# Nanobody variants against anhydro-N-acetylmuramic acid kinase

The target was anhydro-N-acetylmuramic acid kinase from Pasteurellaceae.

Target sequence: MNVDQALLRRHLKQLQLNLAHLALWQAMPPQQERLVSEQPFHVDTLEPHEWLQWIFLPRMSALLDSGAELPTKIAITPYIEEAMSGMERIELLLKPLSEIEELLNDHR

Starting nanobody, numbered sequentially along the chain: EVQLLESGGGLVQPGGSLRLSCAASGFTVSKSIMYWVRQAPGKGPEWVSTIFARSSLKYYADSVKGRFTISRDNSKNTLYLQMNSLRAEDTAVYYCAKVVSNGGGGRTTYRGQGTLVTVSS

A model of the two together, with the target as the first chain:
């Protein structure tokens, strides 16, 4: 069973565009020390939007580009809902994230 | 203003149990992402466990999964770490920490002075 990779790439692109629309897309990367963490979502070093831009999106793109196995049990939306609660227009992040999760967690 | 005070450490035999406490002031534990980190003599810090605020999601390092339980008591504004089936390699100073969003992006943490746990025969 193959994940629809073209659709997955479109959702990943939509997530990137929505981060930029919300003025959350950074032009310069964080200091390298902040990109290293053992904690889930790098909660000790990165804001949620930084984790999305600098950890999650590059990793998904690398997996797609290399043909490596994609993750099948991801749950990002509960973290984003908590860590960015009260943010205006949080749905712009949650929608593409839930679409990505649905694609990756669907075994068929 | 933010203060964290760890307690409950001590000397315990392998297989024993301890409960660590982290009394917090200057912020509300139930509204914060908080975690435990430990540092064994001569080693760098090692992440142990994290508890999220509203979702109550809990995460554990592989080395402690199944043996340690993170929790909080909102009425006492206190974070806990229940440590069971202790091993010599759990010997370390244990720190609790609070995650804080940095105004310039990224995050920093506050941590207390730590409490020593020694697991030895």
């Amino acid at each position: 069973m193959n994940v629809d990779q073209a659709l997955l790439r479109r959702h990943l692109k939509q997530l990137q565009l929505n981060l930029a629309h919300l003025a959350l897309w950074q032009a310069m990367p964080p200091q390298q020390e902040r990109l290293v963490s053992e904690q889930p979502f790098h909660v000790d070093t990165l804001e949620p939007h930084e984790w999305l831009q600098w950890i999650f999106l590059p990793r998904m793109s690398a997996l797609l580009d290399s043909g490596a196995e994609l993750p099948t049990k991801i749950a990002i939306t509960p973290y984003i809902e908590e860590a960015m609660s009260g943010m205006e227009r949080i749905e712009l992040l949650l929608k593409p994230l839930s679409e990505i999760e649905e694609l990756l967690n669907d075994h068929r | 203003e933010v203060q964290l005070l760890e307690s409950g450490g001590g000397l315990v035999q392998p297989g024993g149990s301890l409960r660590l406490s982290c009394a917090a002031s200057g912020f509300t534990v139930s509204k914060s992402i908080m975690y435990w980190v430990r540092q064994a003599p001569g080693k760098g810090p090692e992440w142990v466990s994290t508890i999220f605020a509203r979702s109550s999601l809990k995460y554990y390092a592989d080395s402690v999964k199944g043996r340690f339980t993170i929790s909080r008591d909102n009425s006492k504004n206190t974070l806990y770490l229940q440590m069971n089936s202790l091993r010599a390699e759990d010997t370390a100073v244990y720190y609790c920490a609070k995650v804080v969003s940095n105004g310039g992006g990224g995050r920093t943490t506050y941590r207390g002075q730590g409490t020593l746990v020694t697991v030895s025969s």

All structures and binding changes described here were predicted by computation, and none was measured.

## CDR2 and the neighboring binder surface

The first candidate made the swap F52->N in CDR2, where the phenylalanine had rested against target F41, V43, Y79 and E82. The change sharply decreased predicted affinity, and the starting sequence remained the working design. No reliable pose emerged, plausibly because a small polar amide was a poor match for this largely hydrophobic patch.

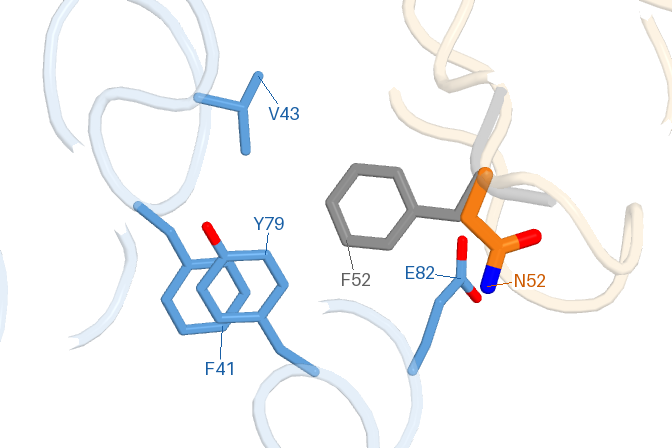
F52->N laid onto the earlier pose, with the old side chain gray, the new one orange, and target F41, V43, Y79 and E82 blue. Dashes in these pictures mark polar contacts in a single prediction; some don't hold up in repeat predictions, and the text doesn't count them.

The next candidate paired A53->R in CDR2 with R107->M in CDR3. The backbone of A53 had hydrogen-bonded to target E82. R107 had lain along target T45, L46 and E47, forming a salt bridge with E47 and hydrogen bonds to Y79 and the V43 backbone. In silico, affinity was on par with the working design, and neither swap was kept. M107 lay against target residues 44 to 47 without the polar bonds, while binder R53 and R54 gained salt bridges to target E82 and E81, respectively. Gains in one loop may have offset losses in the other.

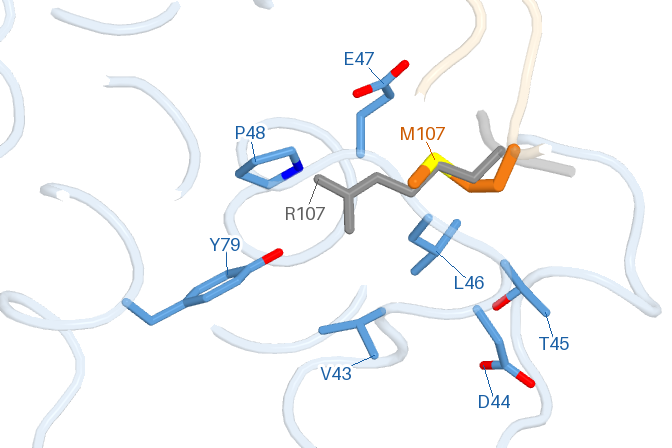
R107->M beside target V43 through P48 and Y79.

T50->Y and R54->T were tried together in CDR2. T50 had hydrogen-bonded to target Q39, and the R54 backbone to target E82. The pair reduced predicted binding and was dropped. Both bonds survived, and Y50 added packing against target Q39, P40 and V43, but binder F52 lost contact with target F41. The larger ring may have crowded the patch, although removing a positive charge near E82 could also have mattered.

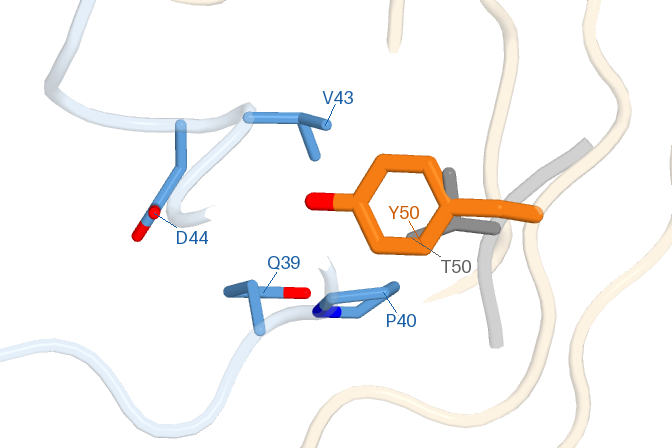
T50->Y beside target Q39, P40, V43 and D44.

In CDR1, I33->L came with Y35->Q. I33 had only grazed target V43 and E82, while Y35 had leaned on target Q39. For modelled binding, the pair was harmful, and the working design stood. Q35 hydrogen-bonded to target Q39 and the L33 backbone to target E82, but these bonds perhaps could not repay the lost aromatic packing.

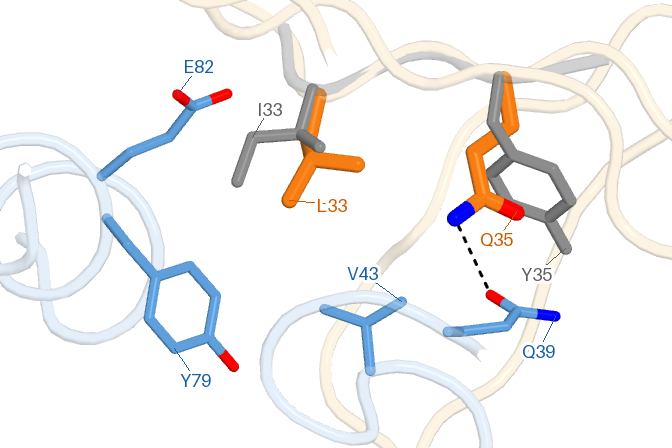
I33->L and Y35->Q near target Q39, V43, Y79 and E82, with the old binder laid onto the new pose.

Another candidate combined T50->H, at the hydrogen bond to target Q39, with G106->R in CDR3, where the glycine backbone had bonded to target E50. The changes greatly decreased predicted affinity and were discarded. The complex could not be placed with confidence, so no contacts explained the result. Crowding at position 50 and lost glycine flexibility at 106 were both possible causes.

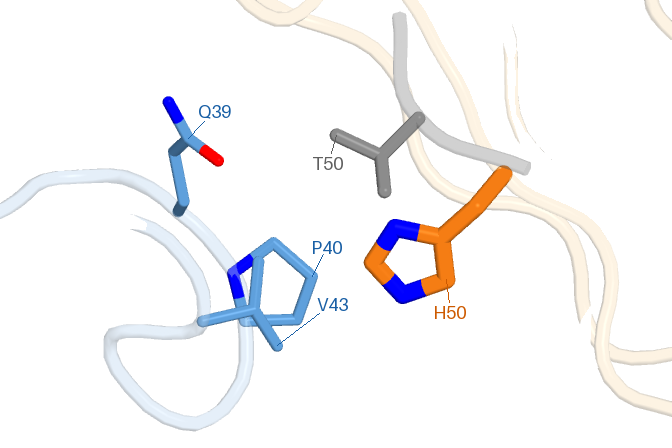
T50->H beside target Q39, P40 and V43.

## CDR3 and the target's acidic loop

G105->T and R107->Q both fell in CDR3. G105 had brushed target R34, E47 and E50, whereas R107 had held the stretch from target V43 to E47, along with Y79. Computed affinity declined relative to the working design, which was retained. Both new residues made only glancing contacts. The likely cost was at 107, where glutamine supplied neither arginine's salt bridge nor the packing that methionine had preserved, though the swaps were not separated.

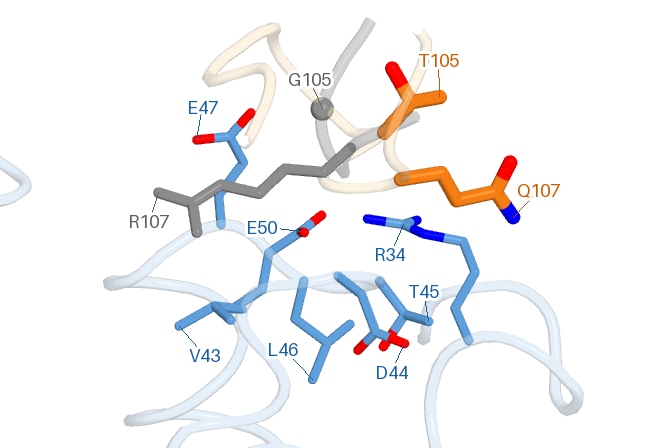
R107->Q and G105->T near target R34, V43 through E47, and E50.

Farther along CDR3, T109->S removed a methyl group from a residue in faint contact with target D44. This boosted predicted binding, and the candidate became the working design. S109 touched D44 just as lightly, but binder I33 now packed against target V43. The smaller residue may have let the binder settle differently, since its own contacts did not explain the gain.

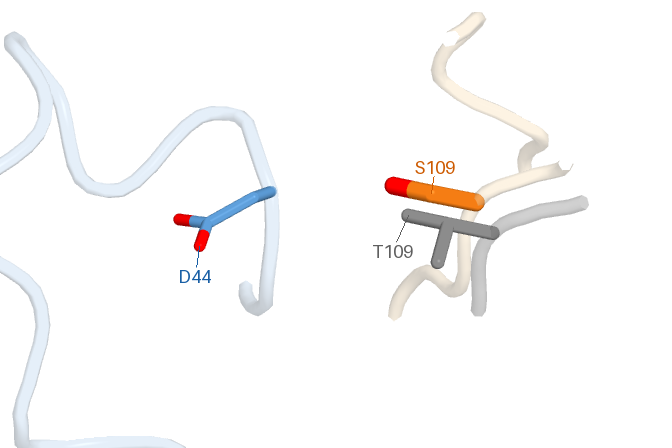
T109->S beside target D44.

S101->Q and S109->R then replaced two CDR3 serines, the first hydrogen-bonded to target E47 and the second skimming target D44. The pair was predicted to be very harmful to binding and was set aside. Neither new side chain found a lasting partner, and binder R107 lost its bond to target Y79. Longer side chains probably fitted this loop poorly, even when one brought positive charge toward an acidic surface.

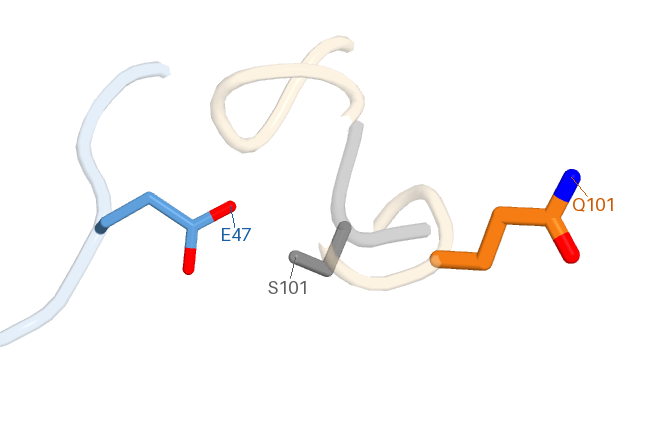
S101->Q beside target E47.

## The aromatic patch facing CDR2

The next candidate carried F52->L and K58->T. In the working design, F52 had sat against target F41, V43 and Y79, and K58 had made no persistent contact. The changes increased predicted affinity, and both were carried forward. L52 packed only against target Y79, while binder Y59 reached target F41 and the backbone of framework W47 bonded to target E38. Leucine may have kept the hydrophobic character that asparagine lacked while letting its neighbors close in, but a contribution from T58 could not be excluded.

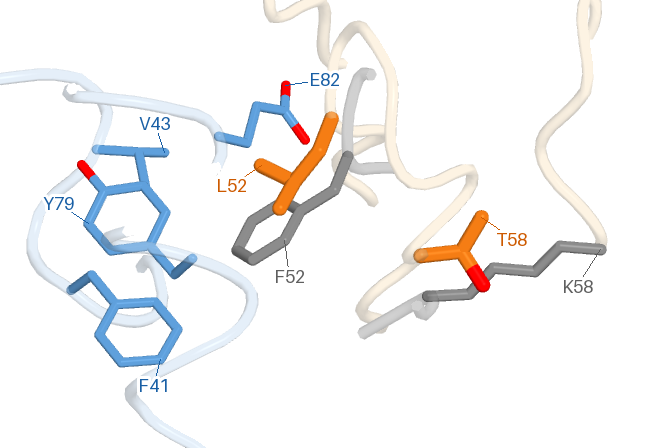
F52->L and K58->T with target F41, V43, Y79 and E82.

## The CDR3 tip and contacts with target Q39

S101->G, made alone, removed the binder hydroxyl that had bonded to target E47. In silico, affinity fell far below that of the working design, so serine stayed. G101 held no stable contact, binder R107 lost its salt bridge to target E47, and binder W47 lost its bond to target E38. Together with the glutamine result, this suggested that serine's short hydrogen bond helped organize the contacts around R107.

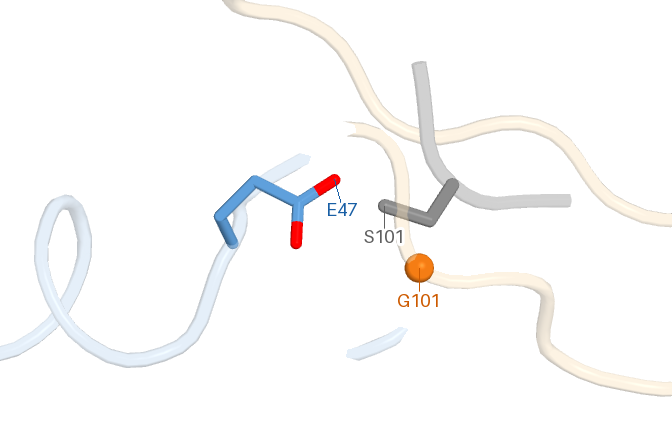
S101->G beside target E47.

G105->E put an acid where the binder's glycine had only skimmed target R34 and E50. It left predicted binding essentially as it was and was not adopted. E105 stayed at the fringe, near target Q26, R34, E47 and E50, and the backbone of binder G104 gained a bond to target H49. The position was probably exposed enough to tolerate the charge.

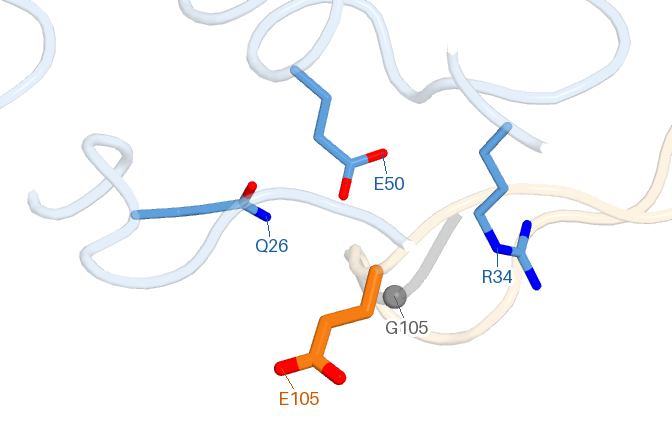
G105->E near target Q26, R34 and E50.

Y35->N in CDR1 was combined with G104->L in CDR3. Y35 had rested on target Q39 and D44, and G104 had lightly touched target Q26, E47, H49 and E50. For computed binding, the pair was severely harmful, and it was not kept. N35 hydrogen-bonded to target Q39 while binder T50 lost its own bond there, and L104 merely grazed target R34. As with glutamine at 35, an amide seemed a poor substitute for the ring, although both trials included a second swap.

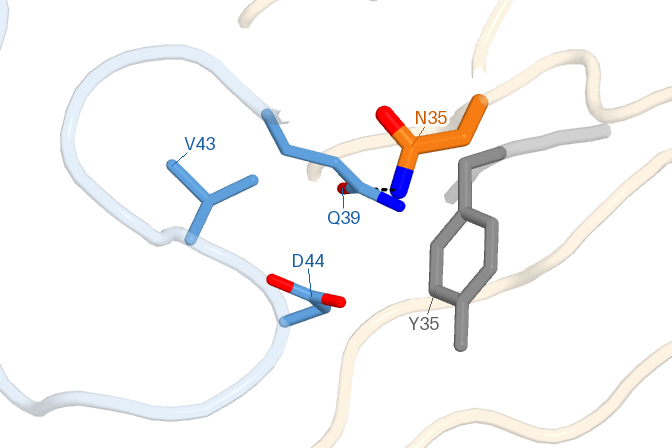
Y35->N beside target Q39, V43 and D44.

## CDR2 and CDR3 around target E82 and E47

A53->R returned, this time with G105->N. The A53 backbone had bonded to target E82, and G105 had lain at the edge of target R34 and E50. The changes increased modelled affinity, and both entered the working design. R53 kept the same backbone bond, without the salt bridge seen earlier, and N105 only brushed target Q26 and E50. The contacts offered no clear explanation, though extra positive charge near an acidic surface may have helped.

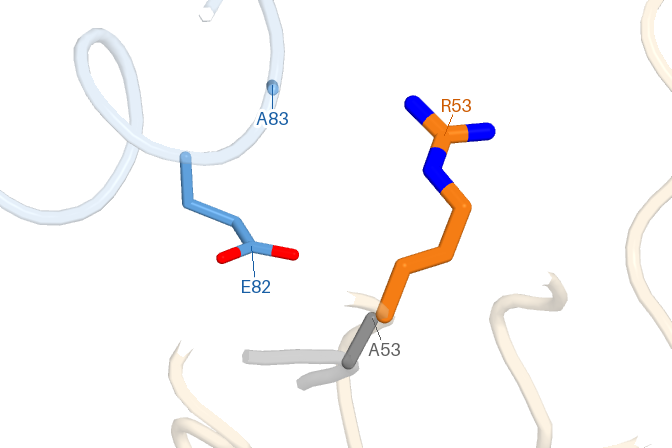
A53->R beside target E82 and A83.

L52->H and R107->H placed a histidine in each loop. L52 had packed against target Y79 and E82. R107 had run along target T45 to E47, with a salt bridge to E47 and hydrogen bonds to Y79 and the backbones of V43, T45 and L46. Predicted affinity declined steeply, and the working design was unchanged. No trustworthy pose resulted. Histidine, more polar than leucine, shorter than arginine and mostly uncharged, could have failed at either site.

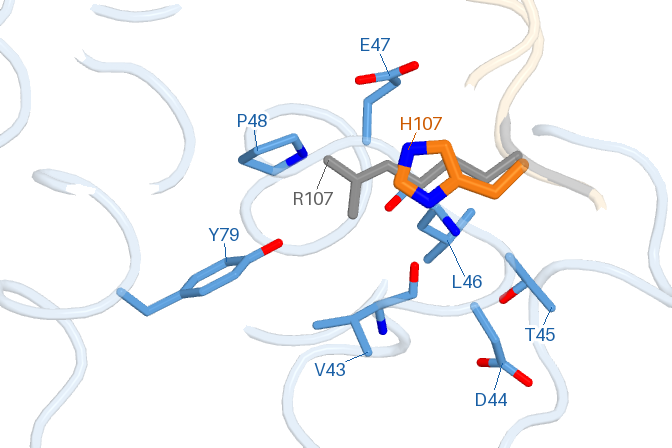
R107->H beside target V43 through P48 and Y79.

G104->K and S109->Y enlarged two peripheral CDR3 residues. G104 had made slight contact with target Q26, E47, H49 and E50, and S109 with target D44. The swaps reduced expected binding and were dropped. K104 scarcely reached target R34 and E50, Y109 found no steady partner, and binder G106 lost its backbone bond to target E50. Bulk at either position may have displaced the loop.

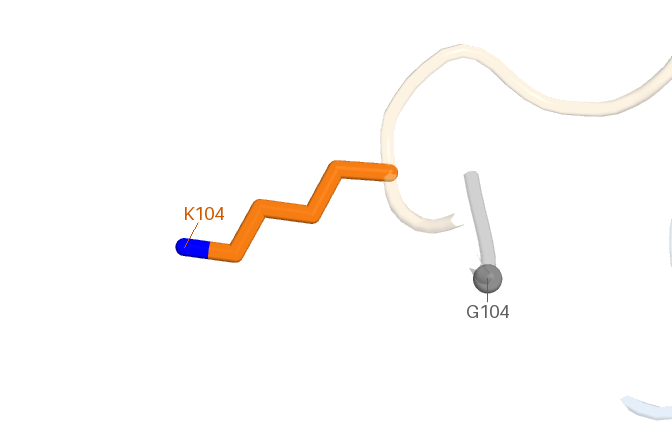
G104->K, with the old binder laid onto the new pose and no target residue close enough to draw.

In CDR2, S55->E accompanied Y59->F. S55 had bonded to target E82 through both backbone and side chain, and Y59 had covered target P40 and F41. For predicted binding, the pair was about neutral, and the working design stood. F59 kept the same packing, suggesting that the ring mattered more than its hydroxyl. E55 lost the bonds to E82, but binder R54 traded its packing there for a salt bridge to target E81, which may have compensated.

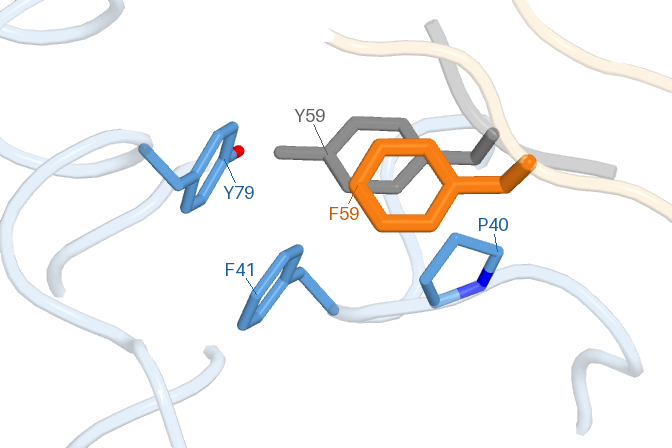
Y59->F beside target P40, F41 and Y79.

R107->S, on its own, shortened the CDR3 side chain that had engaged target V43, T45 to E47, and Y79. The change greatly decreased predicted affinity, so arginine stayed. S107 kept the packing and backbone bond with target T45 and gained a backbone bond to target R34, but the salt bridge and side-chain hydrogen bonds were gone. New backbone bonds from binder N102 and G104 to target E47 apparently could not replace arginine's reach and charge.

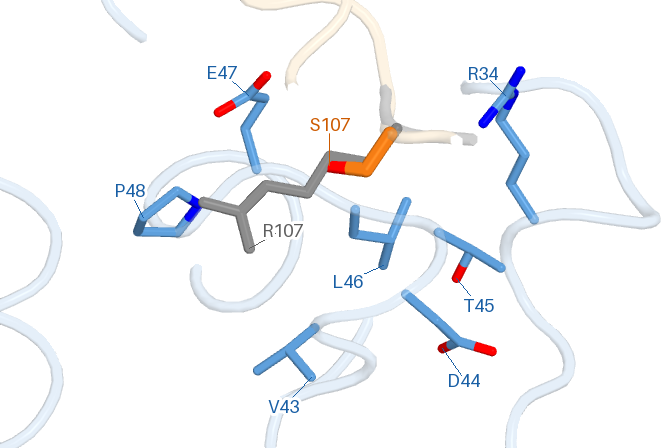
R107->S beside target R34 and V43 through P48.

## The whole interface

The best design overall carried F52->L, A53->R, K58->T, G105->N and T109->S. It was predicted to bind far better than the starting nanobody, with a confidently modelled interface.

Final sequence: EVQLLESGGGLVQPGGSLRLSCAASGFTVSKSIMYWVRQAPGKGPEWVSTILRRSSLTYYADSVKGRFTISRDNSKNTLYLQMNSLRAEDTAVYYCAKVVSNGGNGRTSYRGQGTLVTVSS

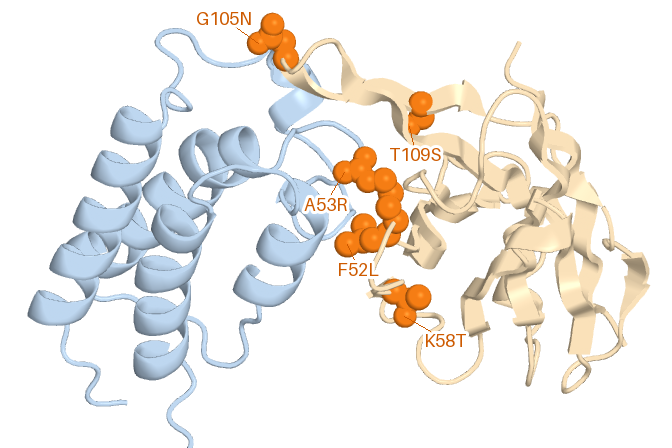
The final complex, with the target pale blue, the binder pale orange and the side chains that differ from the start as orange spheres.

In CDR3, the predictions favored arginine at 107 and serine at 101, both engaging target E47, and a lone swap at either was very costly. They also favored a small residue at 109, with serine ahead of threonine. Candidates that replaced the glycine at 104 or 106 fared worse, always alongside another swap, while position 105 accepted glutamate or asparagine.

In CDR2, the predictions favored a hydrophobic residue at 52 against target Y79, with leucine, introduced alongside T58, doing best. Binder residues 53 to 55 held target E82 largely through their backbones, and arginine suited 53 and 54. Around target Q39 to F41, the preferred designs kept aromatic rings at binder 35, 47 and 59 and a compact hydrogen-bonding threonine at 50, although W47 was never varied.

The clearest things to avoid were a small polar residue at 52, a short side chain at 107 and loss of the hydroxyl at 101. On the weaker evidence of paired swaps, the predictions also disfavored amides at 35 and bulk at 50, 104, 106 or 109.